# Side-chain replacements in an antibody against a bacterial DUF3791 protein

The site on this bacterial DUF3791 domain-containing protein posed a mixed chemical problem. Its helices and loops placed greasy side chains beside amides, carboxylates and backbone groups, which are costly to bury without a polar partner. The binder was an antibody Fv, with its heavy chain (HC) and light chain (LC) each numbered sequentially. All structures and outcomes here were computer predictions, with nothing measured.

Target sequence: MMANPILLQRKYARIIVLLATQLHISLAEALDCFMFSKTYEMMSEGIADLHCLSDDYLVEEILREQQNG

Starting Fv: VH: QVQLVQSGAEVKKPGSSVKVSCKASGGTLSNYVVGWVRQAPGQGLEWVGSVRPSIDFTNYARKFQGRVTITADKSSNIAYMELTSLRFEDTAVYYCARGTEGDYSDLSGSSYSRFGVWGQGTTVTVSS VL: QSALTQPPSASGSPGQSVTISCTGTYNKKGRLYGFSWYQQHAGKVPKLMIFEVNKRPSGVPDRFSGSKSGNTASLTVSGLQAEDEADYYCSSITNINIRTVFGGGTKLTVL

Computed backbone of the complex, before any changes:
């Protein structure tokens, strides 16, 4: 299922804010953390309908990447 | 006033492991980042890793990936760093340090380079 | 090798100002954030002097100031006093994998 571009951008913004608040880092740091993640790469390419998963699930995936990378 | 009190000095053989504890008193660790920083004799500060106990999030310096484990027990207010496969060059003073809670409500700063409270240090000597 | 480069030493006479630099290099994937400065007297634990480039914790005198231009952070100690003789470390955060880094340290001597 193709993602609505506006809804996808709003989802990205929510994930970035969640990262910043959970990690106690700036929004700028969280933006870069998100944009360089494998999760973002896959979401932006439409892989596996990741955009349909909850914000919290995707944040946990990004946090897992941080710990494994 | 928060204080961090670390476990006592350790003498270890190469290939063994050490686990250093860091207990907070007069405050809590649960809502802060706790970092581990070491200093070899005559050398500078070197970050080993950190834990954020509230979300059980850890991160390690690449150099230590695979042989360090950092944990925190929120109920006891104690953080731990375990370093395995010890080498002679691991001889150092190991500090725990707590980030500040301060001004992070505005999402403009970061707690991971802002260690305001430091433990007294634990000397780990790796010797045969 | 540290991602943050500091001069190994700096010196000044009492009452003068000294500036210690901290220059970051990082790969093309990331940036350095949250520059901080720590003071360490011989045999003592480090003390946070500056965080978030230019902010002072409570109890740090205003003769310690920080600034940044590009990837170079600076610590300026004005009105230099004998007690300022110590090692000074800059610190920053890599935004990829949220890692803390320290500079190699600068030994400040008060002449």
């Amino acid at each position: 299922m193709m993602a609505n571009p506006i809804l996808l951008q709003r989802k990205y913004a929510r994930i970035i804010v969640l990262l910043a608040t959970q990690l106690h880092i700036s929004l700028a740091e969280a933006l870069d953390c998100f944009m360089f993640s494998k999760t973002y790469e896959m979401m932006s390419e439409g892989i596996a309908d990741l955009h349909c998963l909850s914000d919290d699930y995707l944040v946990e995936e990004i946090l897992r990447e941080q710990q494994n990378g | 006033q928060v204080q961090l009190v670390q476990s006592g000095a350790e003498v270890k053989k190469p290939g063994s492991s050490v686990k250093v504890s860091c207990k907070a008193s007069g405050g809590t660790l649960s809502n802060y980042v706790v970092g581990w920083v070491r200093q070899a004799p005559g050398q500078g500060l070197e970050w080993v890793g950190s834990v954020r106990p509230s979300i059980d999030f850890t991160n390690y310096a690449r150099k230590f990936q695979g042989r360090v484990t950092i944990t925190a027990d929120k109920s006891s207010n104690i953080a731990y760093m375990e370093l395995t496969s010890l080498r002679f060059e691991d001889t150092a003073v190991y500090y725990c340090a707590r980030g500040t809670e301060g001004d992070y409500s505005d999402l403009s700063g970061s707690s991971y380079s802002r260690f305001g409270v430091w433990g007294q240090g634990t000397t780990v000597t790796v010797s045969s | 090798q540290s991602a943050l480069t500091q001069p190994p030493s700096a010196s000044g006479s009492p009452g003068q100002s000294v500036t210690i630099s901290c220059t970051g290099t990082y790969n093309k994937k990331g940036r350095l954030y949250g520059f901080s400065w720590y003071q360490q007297h011989a045999g003592k634990v480090p003390k946070l002097m500056i965080f978030e480039v230019n902010k002072r914790p409570s109890g740090v005198p205003d003769r310690f100031s920080g600034s940044k231009s590009g990837n170079t952070a600076s610590l300026t100690v004005s009105g230099l006093q004998a007690e300022d003789e110590a090692d000074y470390y800059c610190s920053s955060i890599t935004n990829i994998n949220i890692r803390t880094v320290f500079g190699g340290g600068t030994k400040l001597t008060v002449l």

## HC Ile55 to Gln

HC Ile55, in CDR-H2, rested against target Gln22. Once it became Gln, the predicted interaction was undermined. No reliable pose emerged, so a preference for nonpolar packing here was only a guess.

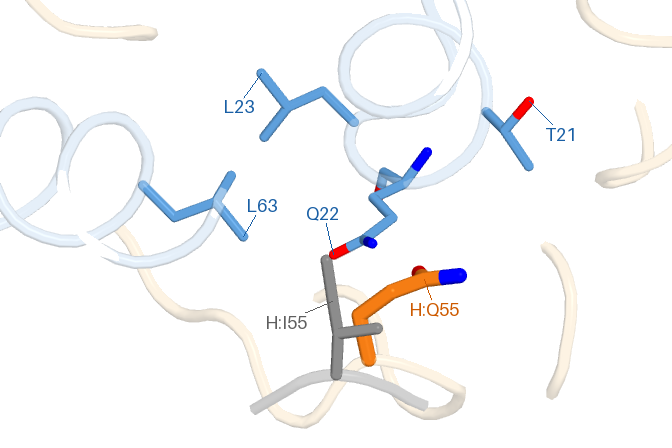
HC Ile55 to Gln near target Gln22, Leu23 and Leu63, with the old side chain gray, the new one orange and target residues blue. These views use one predicted model apiece and draw its polar contacts as dashes; the discussion ignores those that don't recur across predictions.

## HC Leu107 to Val, HC Ser111 to His, LC Arg99 to Thr

In CDR-H3, Leu107 lay against target Ala20, Thr21 and Leu27, and Ser111 hydrogen-bonded to the target His24 backbone. In CDR-L3, Arg99 bonded to the backbone of target Gly69. After these replacements, predicted affinity was lower. The binder could not be placed with confidence, leaving the cause unclear.

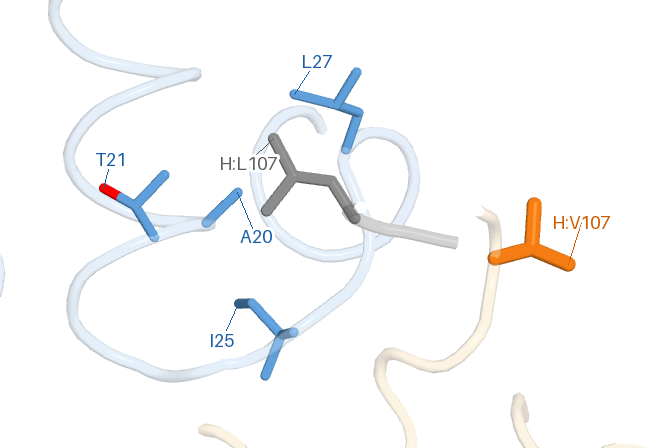
HC Leu107 to Val, overlaid on the earlier pose, near target Ala20, Thr21 and Leu27.

## HC Leu107 to His, HC Ser108 to Ala, LC Tyr33 to His

Besides packing, HC Leu107 paired backbones with target Leu27, while HC Ser108 grazed target Ser26. Tyr33, in CDR-L1, covered target Ala28 and Glu29 and hydrogen-bonded to Asp32. This variant's predicted affinity probably stayed level with the best design so far. HC His107 kept only the Leu27 contacts, and LC His33 reproduced those of Tyr, suggesting that the Ala20 and Thr21 packing mattered little.

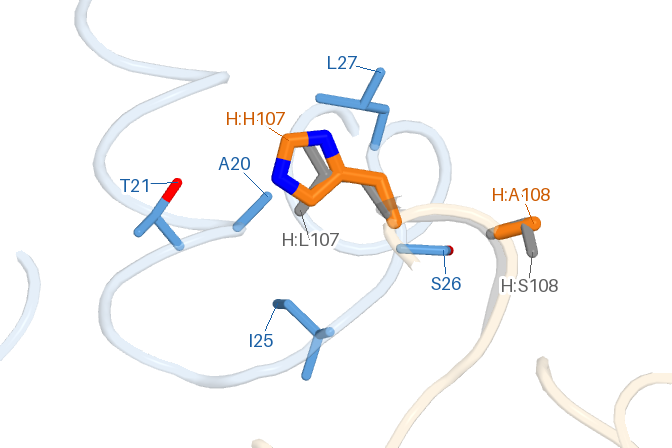
HC Leu107 to His and Ser108 to Ala beside target Thr21, Ser26 and Leu27.

## HC Tyr104 to Glu, LC Asn97 to Ser

HC Tyr104 leaned on target His24, and the LC Asn97 backbone bonded to target Gln66. This pair tended to leave modelled binding alone. Glu104 had no lasting contact and Ser97 only brushed Gln66, so both original contacts looked dispensable.

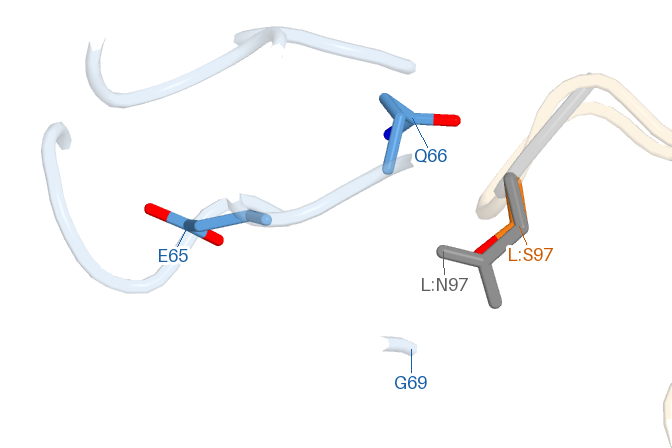
LC Asn97 to Ser near target Glu65, Gln66 and Gly69.

## LC Tyr33 to Phe

This replacement removed the hydroxyl from the ring that bonded to target Asp32. Affinity was estimated to be close to that of the best design so far. Phe still covered target Ala28 and Glu29, so the hydrogen bond apparently added little. The starting design remained the parent.

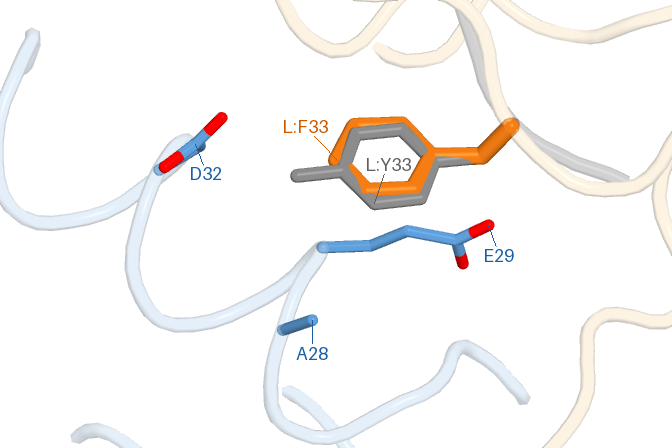
LC Tyr33 to Phe beside target Ala28, Glu29 and Asp32.

## HC Phe57 to Ser, LC Ile96 to Pro

HC Phe57, in CDR-H2, nestled among target Leu23, Leu63, Gln66 and Gln67, while LC Ile96 touched target Phe36. Once both were replaced, the predicted interaction was severely undermined. There was no trustworthy pose. Ser could have left the patch uncovered, or Pro could have distorted CDR-L3.

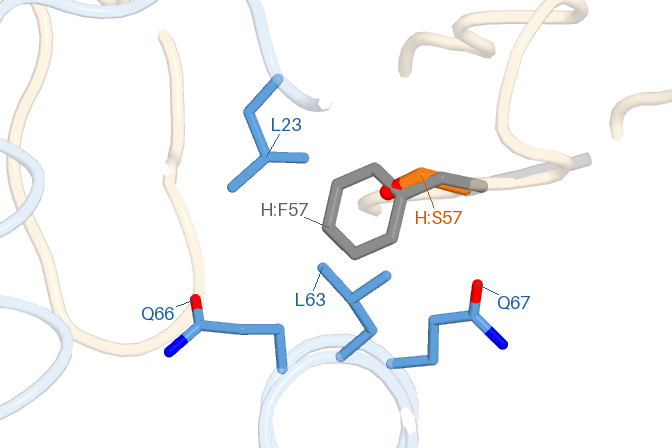
HC Phe57 to Ser, overlaid on the earlier pose, among target Leu23, Leu63, Gln66 and Gln67.

## HC Phe57 to Trp, HC Tyr112 to Ser, LC Ile93 to Arg

HC Phe57 covered that leucine and glutamine patch, HC Tyr112 lay on target Ile25, and LC Ile93 skimmed target Glu29. After these replacements, predicted affinity was far higher, and all three were carried forward.

Trp57 kept the packing and added a hydrogen bond to the target Leu63 backbone, something Phe cannot donate. Ser112 bonded to target His24, and Arg93 formed a salt bridge with Glu29. Any of these could have contributed, even as HC Leu107 let go of target Ala20 and Leu27.

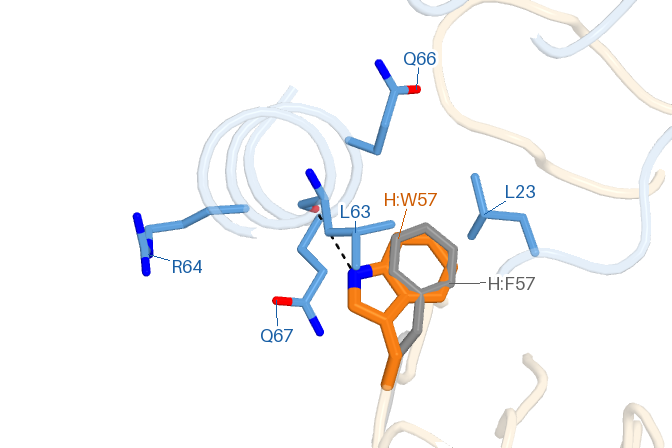
HC Phe57 to Trp among target Leu23, Leu63, Gln66 and Gln67.

## HC Tyr32 to Ala, HC Ser54 to Gly, HC Asp106 to Arg

HC Tyr32 and Ser54 grazed target His24, and HC Asp106 had no regular partner. This variant's predicted affinity probably sank below the best design so far. Ala32 still grazed His24, while Gly54 and Arg106 made no stable contact. The contacts did not explain the decline.

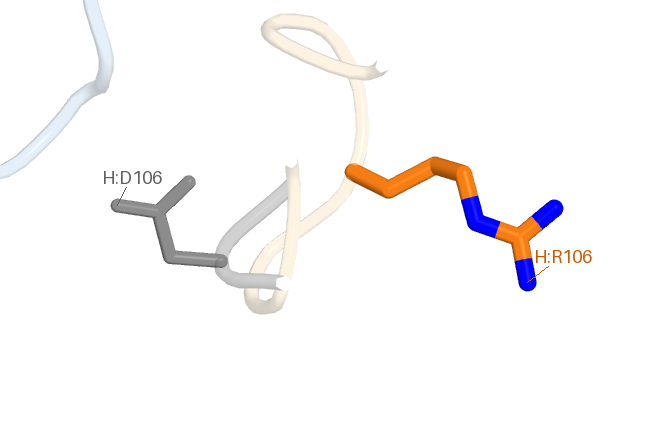
HC Asp106 to Arg, with the earlier binder overlaid on the new pose and no target residue near enough to draw.

## LC Tyr33 to Phe, alongside LC Arg93

LC Tyr33 now lay against target Ala28, Glu29 and Asp32, still bonding to the last. In this setting, Phe tended to improve modelled binding, and it was kept.

The ring stayed on Glu29 and Asp32, LC Arg31 gained packing on target Phe36, and HC Ser112 gained bonds to the target His24 backbone. Since the same replacement had been neutral earlier, the benefit probably depended on how the surrounding interface had settled.

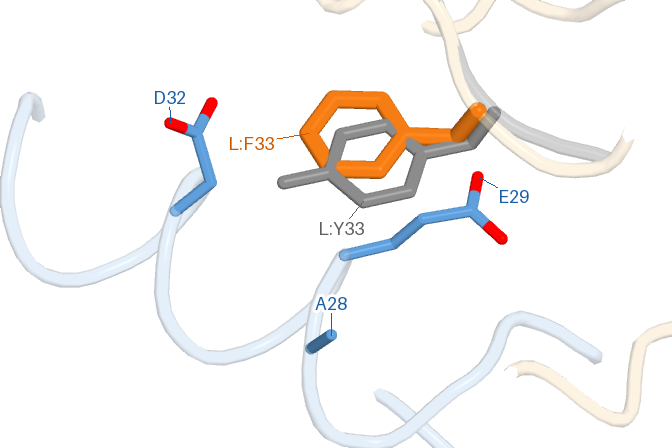
LC Tyr33 to Phe near target Ala28, Glu29 and Asp32.

## HC Ser54 to Thr, HC Gly116 to Asp, LC Phe33 to Tyr

HC Ser54 brushed target His24, HC Gly116 had no steady contact, and LC Phe33 covered target Glu29 and Asp32. This variant's affinity was estimated to be far below that of the best design so far. Tyr regained its Asp32 bond, but LC Arg31 left target Phe36. Neither HC replacement engaged the target, though Asp116 might have strained CDR-H3.

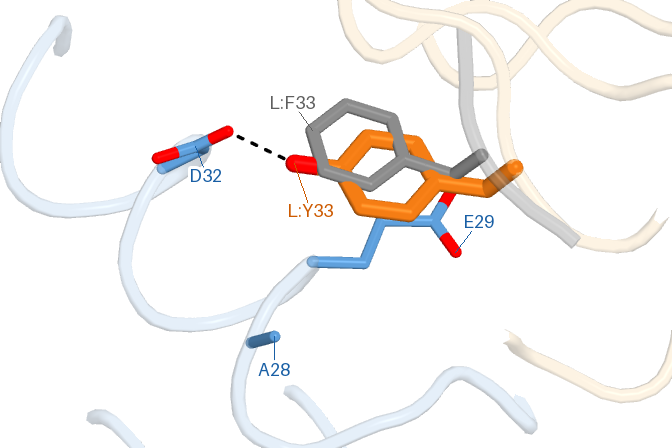
LC Phe33 to Tyr beside target Ala28, Glu29 and Asp32.

## HC Tyr32 to Phe, HC Thr58 to Ser, LC Phe33 to Leu

HC Tyr32 skimmed target His24, the HC Thr58 backbone bonded to target Gln67, and LC Phe33 spanned target Glu29 and Asp32. Once these replacements were made, the predicted interaction was weakened. Both HC positions kept their contacts, but Leu33 reached only Glu29, and LC Arg31 again lost target Phe36. A flat ring may have fitted better, though Leu was never tested alone.

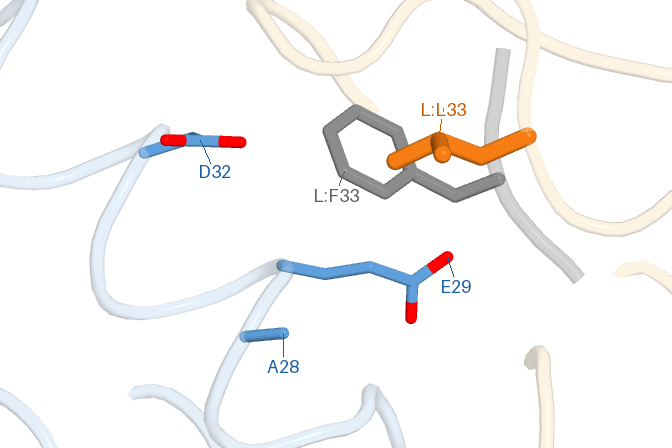
LC Phe33 to Leu near target Ala28, Glu29 and Asp32.

## HC Tyr32 to Val, LC Arg31 to Leu, LC Arg93 to His

HC Tyr32 lightly touched target His24, while LC Arg31 and Arg93 formed salt bridges with target Asp32 and Glu29, respectively. After these replacements, predicted affinity was far lower. No dependable pose resulted, but removing the positive charges facing those carboxylates was a plausible cause.

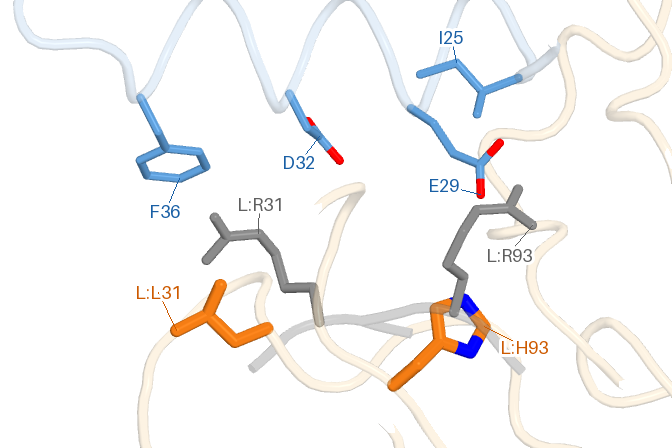
LC Arg31 to Leu and Arg93 to His near target Glu29, Asp32 and Phe36.

## HC Trp57 to Tyr, LC Phe33 to Tyr, LC Arg93 to Ser

HC Trp57 filled the target's leucine and glutamine patch, LC Phe33 covered target Glu29 and Asp32, and LC Arg93 paired with Glu29. This variant's predicted affinity probably fell far below the best design so far. Tyr57 kept the target Leu63 bond but missed Gln66, Tyr33 bonded to Asp32, and Ser93 offered Glu29 only a neutral hydrogen bond. Hydroxyls seemed poor substitutes for packing and charge, though their effects could not be separated.

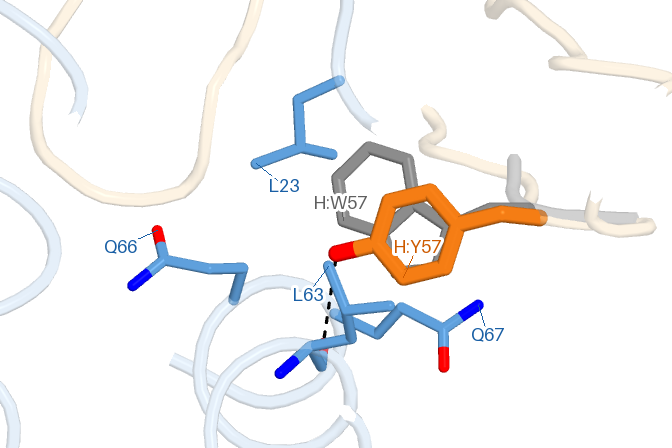
HC Trp57 to Tyr among target Leu23, Leu63, Gln66 and Gln67.

## HC Asn31 to Gln, HC Ser111 to Leu

HC Asn31 grazed target His24, and HC Ser111 by now only skirted target His24, Ile25, Ser26 and Glu29. This pair tended to improve modelled binding, and both were kept.

Gln31 remained peripheral, while Leu111 packed on target Leu27. HC Glu101 also engaged His24, and HC Ile55 reached target Leu63, although HC Ser112 lost its bonds to the His24 backbone. Leucine meeting leucine was a likely contributor, but it was not isolated.

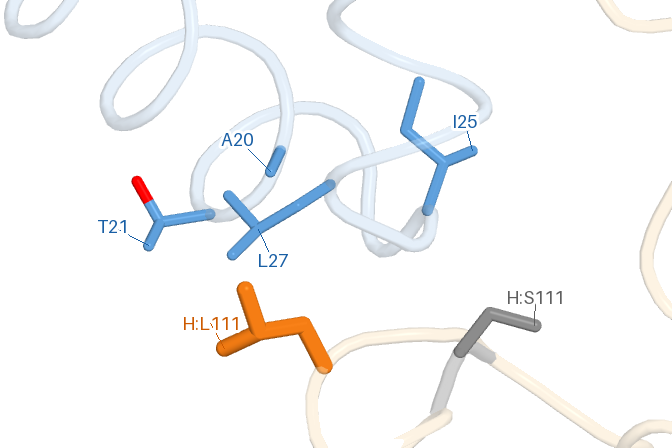
HC Ser111 to Leu, with the earlier binder overlaid on the new pose, near target Ile25 and Leu27.

## HC Arg52 to Ile, HC Glu101 to Asp, LC Arg31 to Gln

HC Arg52 packed on target Leu23 and His24 and bonded to the Leu23 backbone. HC Glu101 bonded to His24, and LC Arg31 held target Asp32 and Phe36. This variant's affinity was estimated to be far lower than that of the best design so far. The pose shifted, Ile52 kept only Leu23 packing, and Asp101 and Gln31 lost steady contact. Reach and charge probably both mattered.

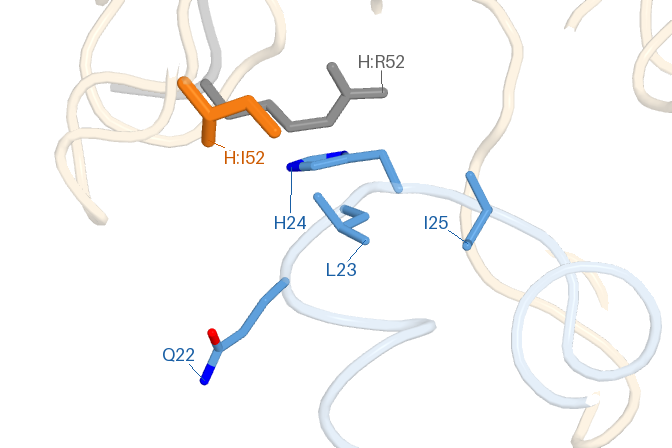
HC Arg52 to Ile beside target Leu23, His24 and Ile25.

## The resulting design

The best design overall carried HC Asn31 to Gln, Phe57 to Trp, Ser111 to Leu and Tyr112 to Ser, plus LC Tyr33 to Phe and Ile93 to Arg. Its predicted binding was far better than the starting design's, with a confidently modelled interface.

Final Fv: VH: QVQLVQSGAEVKKPGSSVKVSCKASGGTLSQYVVGWVRQAPGQGLEWVGSVRPSIDWTNYARKFQGRVTITADKSSNIAYMELTSLRFEDTAVYYCARGTEGDYSDLSGSLSSRFGVWGQGTTVTVSS VL: QSALTQPPSASGSPGQSVTISCTGTYNKKGRLFGFSWYQQHAGKVPKLMIFEVNKRPSGVPDRFSGSKSGNTASLTVSGLQAEDEADYYCSSRTNINIRTVFGGGTKLTVL

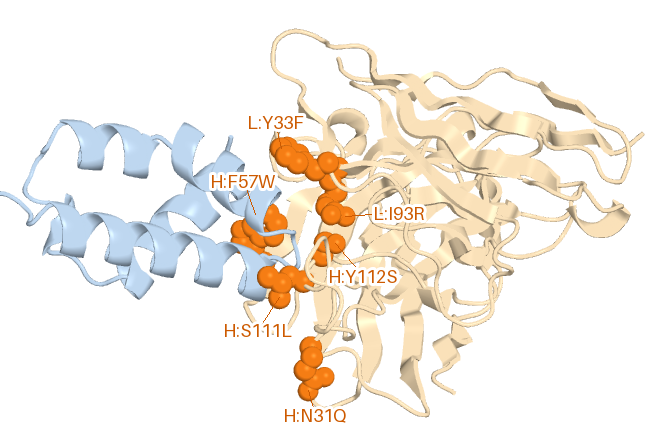
The final complex, with the target pale blue, the binder pale orange and side chains that differ from the start as orange spheres.

## What this target wanted

The predictions favored a large aromatic donor, Trp, at HC 57 over target Leu23, Leu63, Gln66 and Gln67, with nonpolar Ile at HC 55 nearby and Leu at HC 111 on target Leu27. Around target Leu23 and His24, they favored long polar side chains, HC Arg52 and Glu101, with a small Ser at HC 112. Facing target Asp32 and Glu29, they favored Arg at LC 31 and 93, and, in that setting, Phe at LC 33.

They argued against Gln at HC 55, shrinking HC 57 and removing those arginines. Only the HC 55 and LC 33 replacements were tested alone, so the other preferences remained inferences from combined changes.